# A nanobody against a Nitrospina methyltransferase

The starting design is a 114-residue nanobody that sits across a loop and neighbouring helices of methylated-DNA--protein-cysteine methyltransferase from Nitrospina. All structures and outcomes here come from a structural model, so they are plausible predictions that no experiment has checked.

Target sequence: MASVGYLVRKGHSTMQPIRKHQRIETDSLFYASMDSPIGILGIASTHKGVCNIRTAQKSERQFVGYLEDVYIARPVADSRRLKPVLDQLEGYFKGEVTEFDCDLDISCGTPFQRKVWRQLMTIPFGETRSYGWLAEKLDNPNASRAVGNANGKNPVPVIIPCHRVIHADGGMGGYTGGLHIKEFLLDLETHTHAAV

Starting design: QVQLVETGGGLVQPGGSLRLSCTASGFTFSNDFMTWYRQAPGKQRELVAVISSSGNIKNYTDSVRGRFTISRDNTKNMVYLQMNSLKPEDTAVYYCNVFPSKSWGQGTQVTVSS

Backbone model:
Amino acid sequence: MASVGYLVRKGHSTMQPIRKHQRIETDSLFYASMDSPIGILGIASTHKGVCNIRTAQKSERQFVGYLEDVYIARPVADSRRLKPVLDQLEGYFKGEVTEFDCDLDISCGTPFQRKVWRQLMTIPFGETRSYGWLAEKLDNPNASRAVGNANGKNPVPVIIPCHRVIHADGGMGGYTGGLHIKEFLLDLETHTHAAV
Amino acid sequence: QVQLVETGGGLVQPGGSLRLSCTASGFTFSNDFMTWYRQAPGKQRELVAVISSSGNIKNYTDSVRGRFTISRDNTKNMVYLQMNSLKPEDTAVYYCNVFPSKSWGQGTQVTVSS
């Protein structure tokens, strides 16, 4: 992975750790944020579709800072462009939307990561699957650790339902942003199915 | 129109407890997530706790997890926030709301003096 050496943050005289990650190249980057029962969500898209969601942001500014660290393209605020997905996210948290209808841009992932993320999208709302099941679906039944790592690197949580994968014994596993968010999403999906 | 009235704030010593109440009207109380937010002077309003319509789903911001408990009584259209082990950092005006409303009541002041 090549580092991008020009992530200079504010010209500090001390050498702050410069991110040595390869920044993601896109032709464009649009963003918005929204309030939710799990805190502020940051949502970003390219012209191809939603490419990033961050949970539990302290502010929209924090989310923009993250985008500037990860993407080469300058993030541009555009809530009108993102309105269709923002409305679906609001509906999801209200228990009214159980499937997302939006384009995704997951081109940032390796071929293996993209296979994992696409398979995640086959897990229905209100259901869970094991890491072993996911590994088997990818024709690699001995790769549960690698599948778990890819699941944890999901760039578009909530919409790509990485929270729906748990251990075979019912243990929660991990979740980026905190296990309490995974528990919340699973509880929401379970109680929505039970409501009449 | 949504109407929310917060009560129960006051002055308390560190380590103390308070119970906030919210009376809600102007919407179907039993169908929505109810929230508590707080705003300290010079800070943005932040989510503190959320509770689902059934009361079975709860979430808390990290700084209050394990110390605060949100609850609701749908028969009385009330939401509560039990605040234990209070710290000076909890000093703020506390507001209840309903997701995703942007309308706010007057809130109730909680002051934790060191």

Numbering runs sequentially along each chain, without an antibody scheme. The binder's Phe33 (CDR1), Val50 and Asn59 (CDR2), and Phe99 (CDR3) gather around Pro37 in the target's loop. Phe99 also reaches the target helix bearing Glu90, Phe93 and Lys94, while binder Ile57 lies along another, against Phe184, Asp187, Leu188 and His191.

## The loop and its flanking helices

Round 1 changes isoleucine 57 to leucine and phenylalanine 99 to tryptophan, and predicted affinity rises sharply. Trp99 keeps the old ring's contacts with target Ser36, Pro37, Glu90, Phe93 and Lys94, and adds a hydrogen bond to the backbone of Asp35. Leu57 lets go of target His191, and binder Phe33 loses Leu188. Tryptophan's ring NH, a donor that phenylalanine lacks, may explain the gain, though the mutations are not tested apart. Both carry forward.

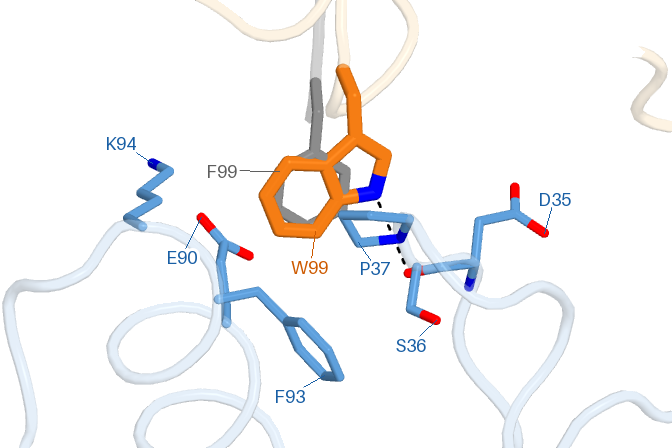
Phenylalanine 99 to tryptophan, with the old side chain gray, the new one orange, and target residues including Asp35, Pro37 and Phe93 blue. These views use one predicted model apiece and draw its polar contacts as dashes; a bond that most other predictions lack is treated as absent in the text.

In round 2, phenylalanine 33 goes to leucine and tryptophan 99 to threonine, with a strongly negative predicted effect. The model cannot place this variant reliably. Both rings rest on target Pro37 in the running best, and smaller side chains probably leave it poorly covered.

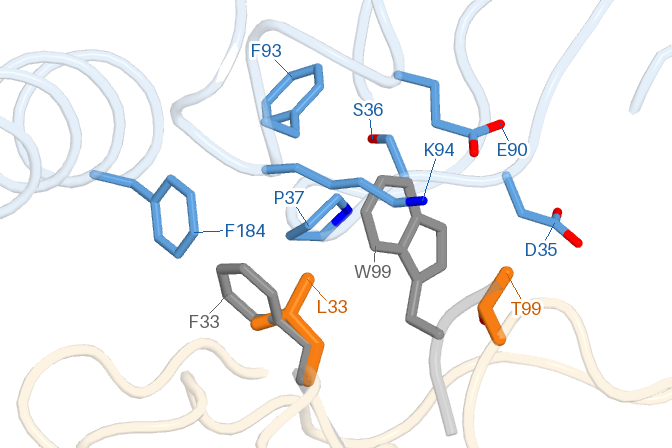
Tryptophan 99 to threonine and phenylalanine 33 to leucine, overlaid on the earlier pose by target Pro37, Phe93 and Phe184.

Round 3, leucine 57 to histidine with proline 100 to histidine, underperforms badly in silico. The original residues touch the target's Phe184 helix and Glu90, respectively, and no dependable arrangement emerges for their replacements. A polar ring may be a poor substitute for leucine against target Phe184 and Leu188.

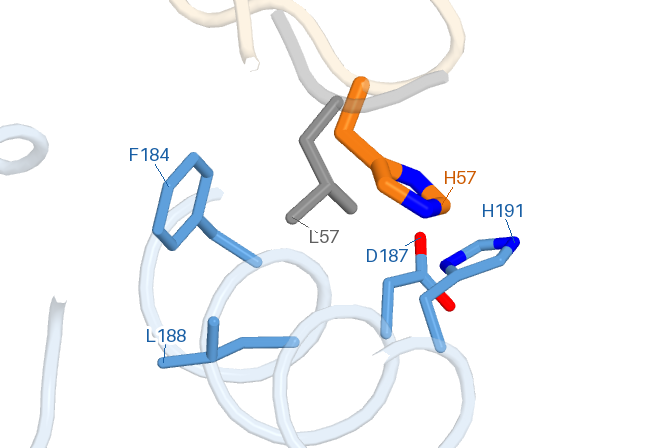
Leucine 57 to histidine, overlaid on the earlier pose by target Phe184, Asp187, Leu188 and His191.

## Between Pro37 and Phe184

Changing phenylalanine 33 to tryptophan and asparagine 59 to aspartate in round 4 makes predicted affinity fall steeply. Both original residues bridge target Pro37 and Phe184, whereas the variant's position is uncertain. Tryptophan may be too bulky here, and aspartate's side chain cannot donate a hydrogen bond to the Pro37 backbone as asparagine's can.

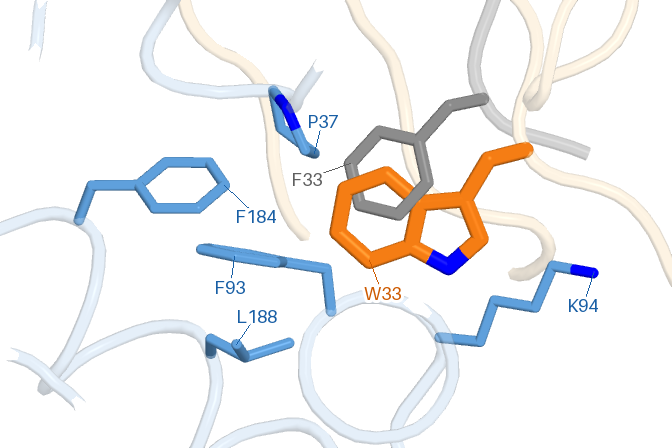
Phenylalanine 33 to tryptophan near target Pro37, Phe93 and Phe184.

Round 5 takes leucine 57 to alanine and asparagine 59 to arginine, and the variant is predicted to bind far more weakly. It finds no clear seat on the target. Alanine removes much of the surface that meets target Phe184 and Leu188, while arginine may be too long to replace asparagine beside Pro37.

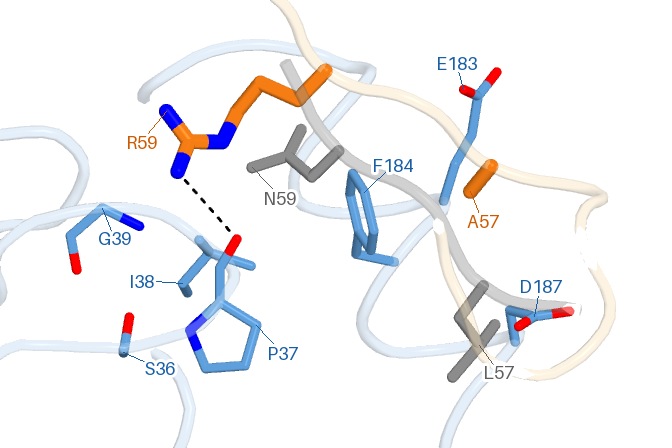
Asparagine 59 to arginine and leucine 57 to alanine near target Pro37, Phe184 and Asp187.

Round 6 combines asparagine 56 to tyrosine, leucine 57 to glutamate and asparagine 59 to serine. Predicted affinity drops a long way, and the new contacts cannot be trusted. Glutamate would bring charge to a largely hydrophobic patch beside target Asp187, serine may fall short of Pro37, and tyrosine adds bulk by His191.

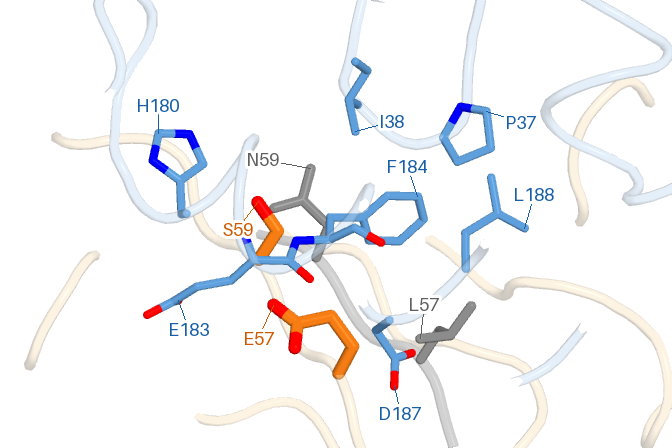
Leucine 57 to glutamate and asparagine 59 to serine near target Pro37, Phe184 and Asp187.

## CDR3 and the Phe93 helix

With asparagine 59 to glutamate and tryptophan 99 to arginine, round 7 greatly underperforms the running best in silico. No convincing complex forms in the model. Both original residues hydrogen-bond to the target loop's backbone, and flexible, charged replacements probably reproduce that fit poorly.

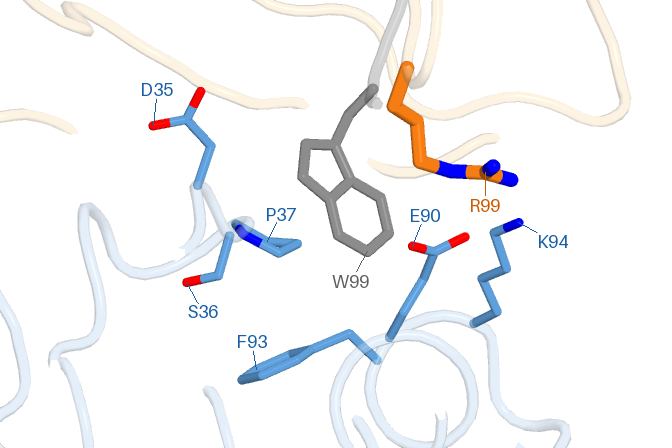
Tryptophan 99 to arginine, overlaid on the earlier pose by target Asp35, Pro37, Glu90 and Phe93.

Round 8 changes asparagine 56 to valine and tryptophan 99 to asparagine, and the predicted effect is large and negative. The binder's placement is unresolved. Asparagine can still donate a hydrogen bond, but seems too small to span target Asp35 and Phe93 as tryptophan does. Valine's share, near target His191, is unknown.

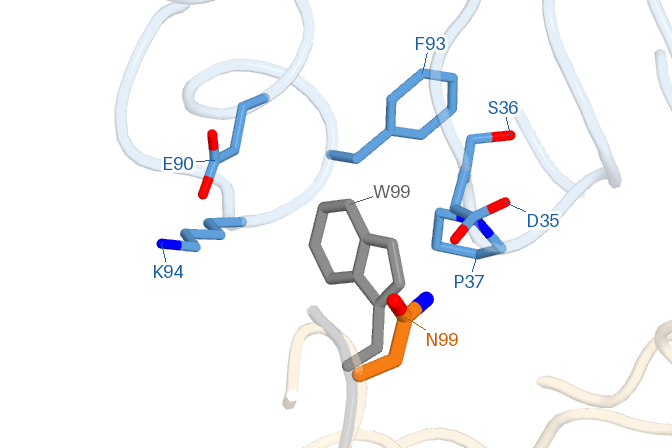
Tryptophan 99 to asparagine near target Asp35, Pro37 and Phe93.

## CDR1 and CDR2 across the site

Round 9 brings phenylalanine 33 to tyrosine, serine 53 to proline and serine 54 to aspartate, and the design is predicted to bind more tightly. Tyr33 retains target Pro37 and Phe184 and now also meets Phe93, hydrogen-bonding to its backbone. Pro53 makes no lasting contact and Asp54 only grazes target His191, so the new hydroxyl is the most visible explanation, although loop shape could matter too. All three join the running best.

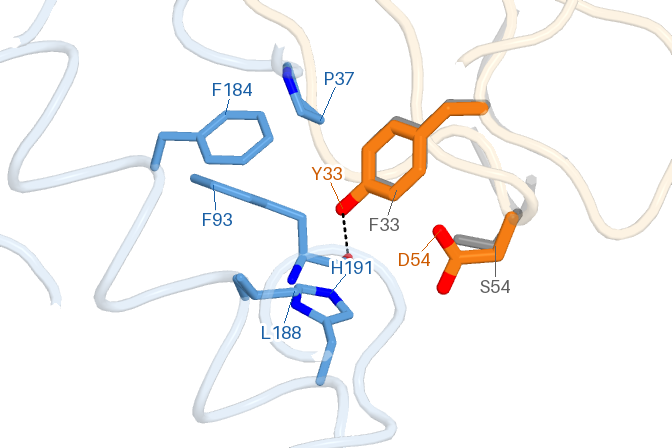
Phenylalanine 33 to tyrosine and serine 54 to aspartate near target Pro37, Phe93, Phe184 and His191.

After valine 50 to isoleucine and proline 100 to tryptophan in round 10, predicted affinity falls sharply. Ile50 adds target Phe184 to its Pro37 contact and Trp100 leans on Lys94, but the binder shifts. Tyr33 trades its hydrogen bond to target Phe93 for one to Asp187, Leu57 exchanges Leu188 for Glu183, and Asn56 loses His191. The extra bulk appears to push the binder out of a better fit.

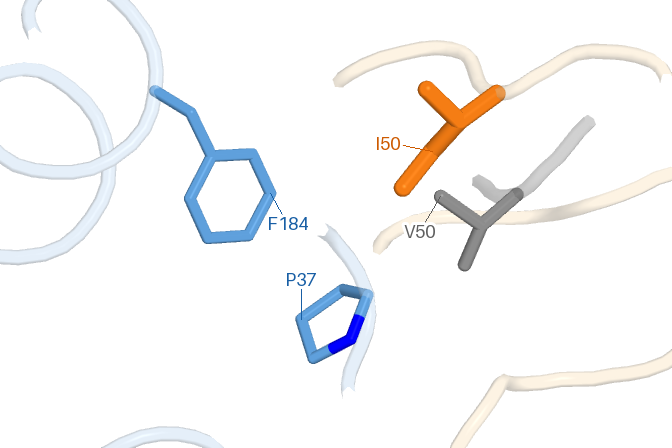
Valine 50 to isoleucine beside target Pro37 and Phe184.

Round 11 changes tyrosine 33 to glycine, aspartate 54 to phenylalanine and leucine 57 to tyrosine, and it underperforms heavily in silico. The model settles on no reliable orientation. Glycine removes both the ring on target Pro37 and the hydroxyl near Phe93, while the new aromatics may crowd the Phe184 helix.

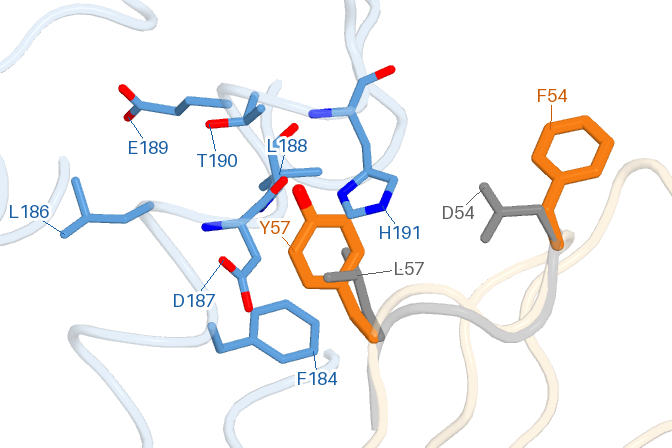
Leucine 57 to tyrosine and aspartate 54 to phenylalanine, overlaid on the earlier pose by target Phe184, Leu188 and His191.

Tyrosine 33 to valine, lysine 58 to histidine and asparagine 59 to aspartate give round 12 a strongly negative predicted effect. The resulting geometry is uncertain. Lys58 only brushes target Phe184, so losing the groups that bond to the Phe93 and Pro37 backbones is the likelier cause.

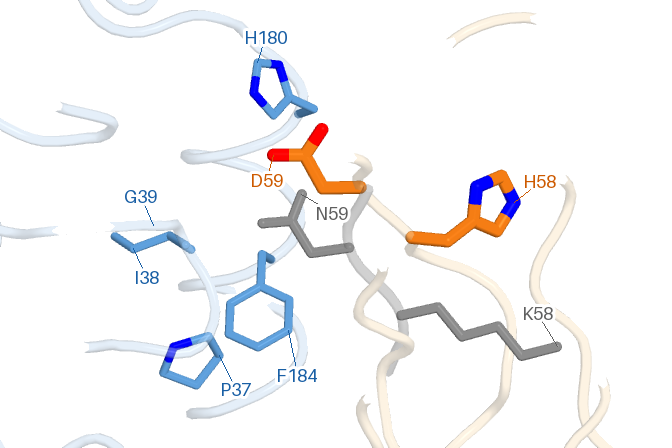
Asparagine 59 to aspartate and lysine 58 to histidine near target Pro37, His180 and Phe184.

Round 13 takes asparagine 31 to aspartate and tyrosine 33 back to phenylalanine, and predicted affinity falls. Position 31 has no stable contact either way. Phe33 keeps target Pro37 and Phe184 but loses Phe93, hydrogen bond included, and Trp99 no longer nestles against Asp35. This supports a role for the hydroxyl without isolating it.

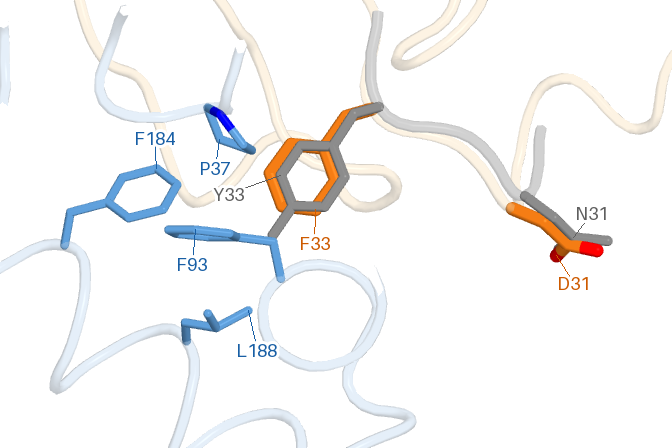
Tyrosine 33 to phenylalanine and asparagine 31 to aspartate, with target Pro37, Phe93 and Phe184.

In round 14, aspartate 54 to histidine and asparagine 59 to glycine yield a variant predicted to bind much more weakly. His54 loses the faint touch on target His191, and Gly59 loses the Pro37 hydrogen bond and hardly reaches Phe184. Binder Arg65 swaps its hydrogen bond to target His180 for a salt bridge with Glu183, while binder Leu47 and Val50 gain Ile38 and Phe184, respectively. These additions apparently cannot make up for the losses.

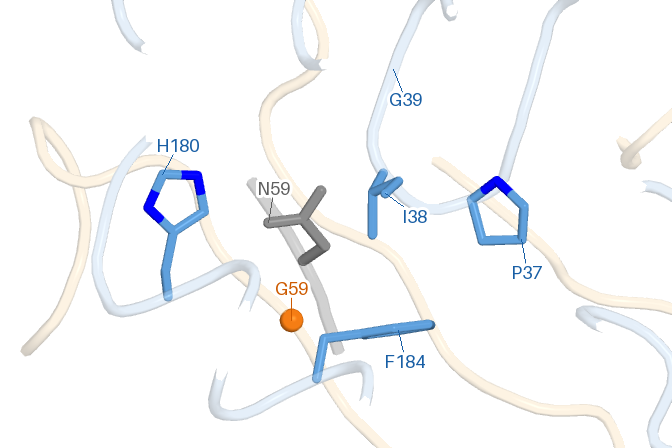
Asparagine 59 to glycine near target Pro37, Ile38 and Phe184.

Round 15 returns tyrosine 33 to phenylalanine and leucine 57 to isoleucine, and it underperforms in silico. Ile57 regains target His191, but Phe33 again gives up Phe93 and Trp99 loosens against Asp35. The resemblance to round 13 points toward the missing hydroxyl.

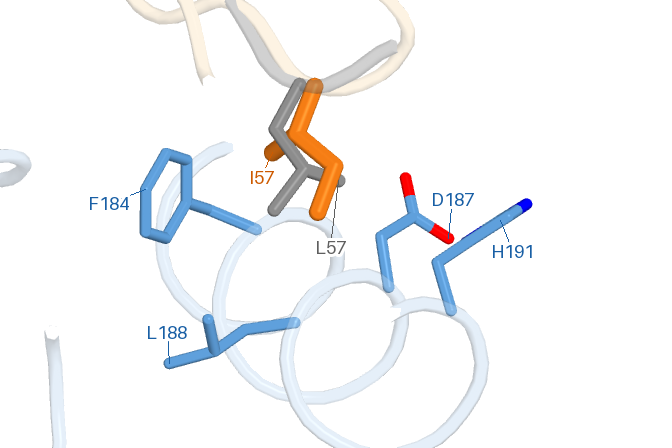
Leucine 57 to isoleucine along target Phe184, Asp187, Leu188 and His191.

## The His191 edge and the centre

Round 16 changes aspartate 32 to asparagine and asparagine 56 to serine, and the predicted effect is positive. Position 32 makes no consistent contact before or after, and Ser56 rests on target His191 just as asparagine does. The contacts do not explain this gain. Both mutations carry forward.

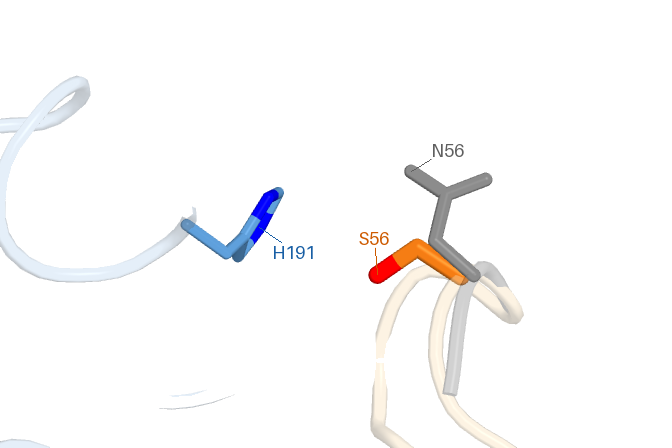
Asparagine 56 to serine beside target His191.

With tyrosine 33 to lysine and leucine 57 to phenylalanine in round 17, predicted affinity plunges. The model offers no trustworthy placement. Lysine would put a charge among target Pro37, Phe93 and Phe184, and a rigid ring may not fit leucine's spot on the helix.

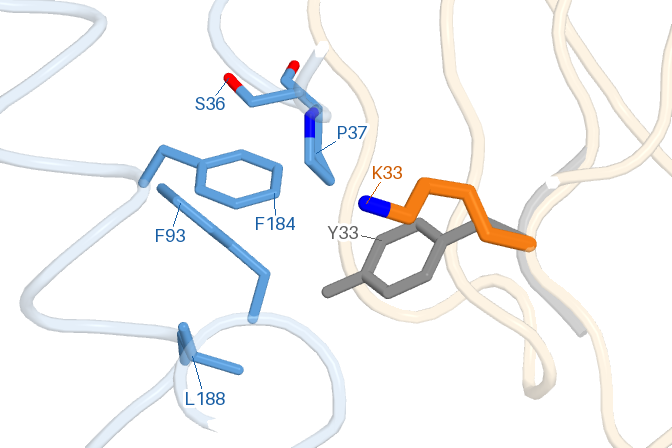
Tyrosine 33 to lysine, overlaid on the earlier pose by target Pro37, Phe93 and Phe184.

Round 18 reverts tyrosine 33 to phenylalanine, proline 53 to serine and aspartate 54 to serine, and it underperforms by a wide margin in silico. Phe33 holds only target Pro37, Trp99 loses its packing against Asp35, and neither serine engages the target. The drop exceeds those of rounds 13 and 15, hinting that Pro53 and Asp54 help shape CDR2, though the running best has also changed since then.

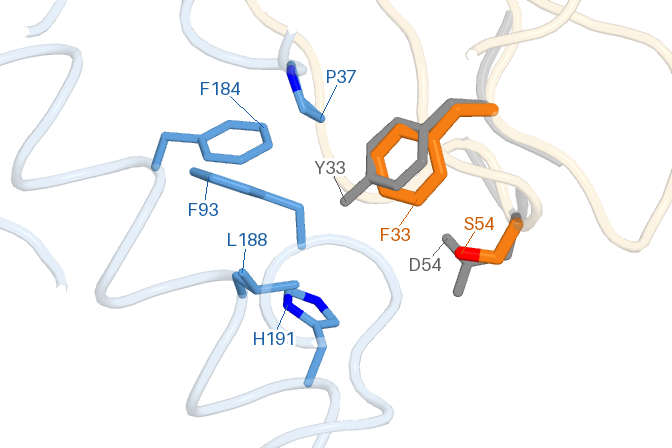
Tyrosine 33 to phenylalanine and aspartate 54 to serine near target Pro37, Phe93, Phe184 and His191.

## The whole interface

The best design overall comes from round 16 and far outperforms the start in silico. It carries the new residues Asn32, Tyr33, Pro53, Asp54, Ser56, Leu57 and Trp99.

Final design: QVQLVETGGGLVQPGGSLRLSCTASGFTFSNNYMTWYRQAPGKQRELVAVISPDGSLKNYTDSVRGRFTISRDNTKNMVYLQMNSLKPEDTAVYYCNVWPSKSWGQGTQVTVSS

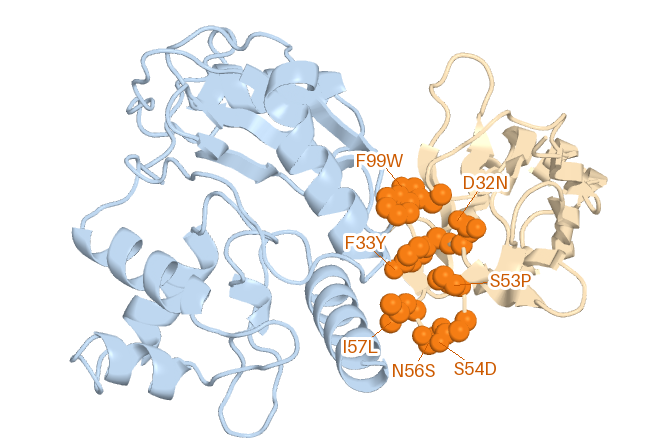
The final complex, with the target pale blue, the binder pale orange and side chains that differ from the start as orange spheres.

The predictions favor a binder that surrounds target Pro37 with side chains that both pack and hydrogen-bond to the target's backbone: tryptophan at 99 for Asp35, tyrosine at 33 for Phe93, and asparagine at 59 for Pro37 itself. Position 57 suits a medium aliphatic residue such as leucine against the Phe184 helix. Binder Val50, Ser56, Arg65 and Pro100 complete the contact surface.

They disfavor small or charged replacements at 33, 57, 59 and 99, rings at 57, tryptophan at 33, and added bulk at 50 and 100 together. Since every round changes several residues, each preference is an inference from the pattern across rounds.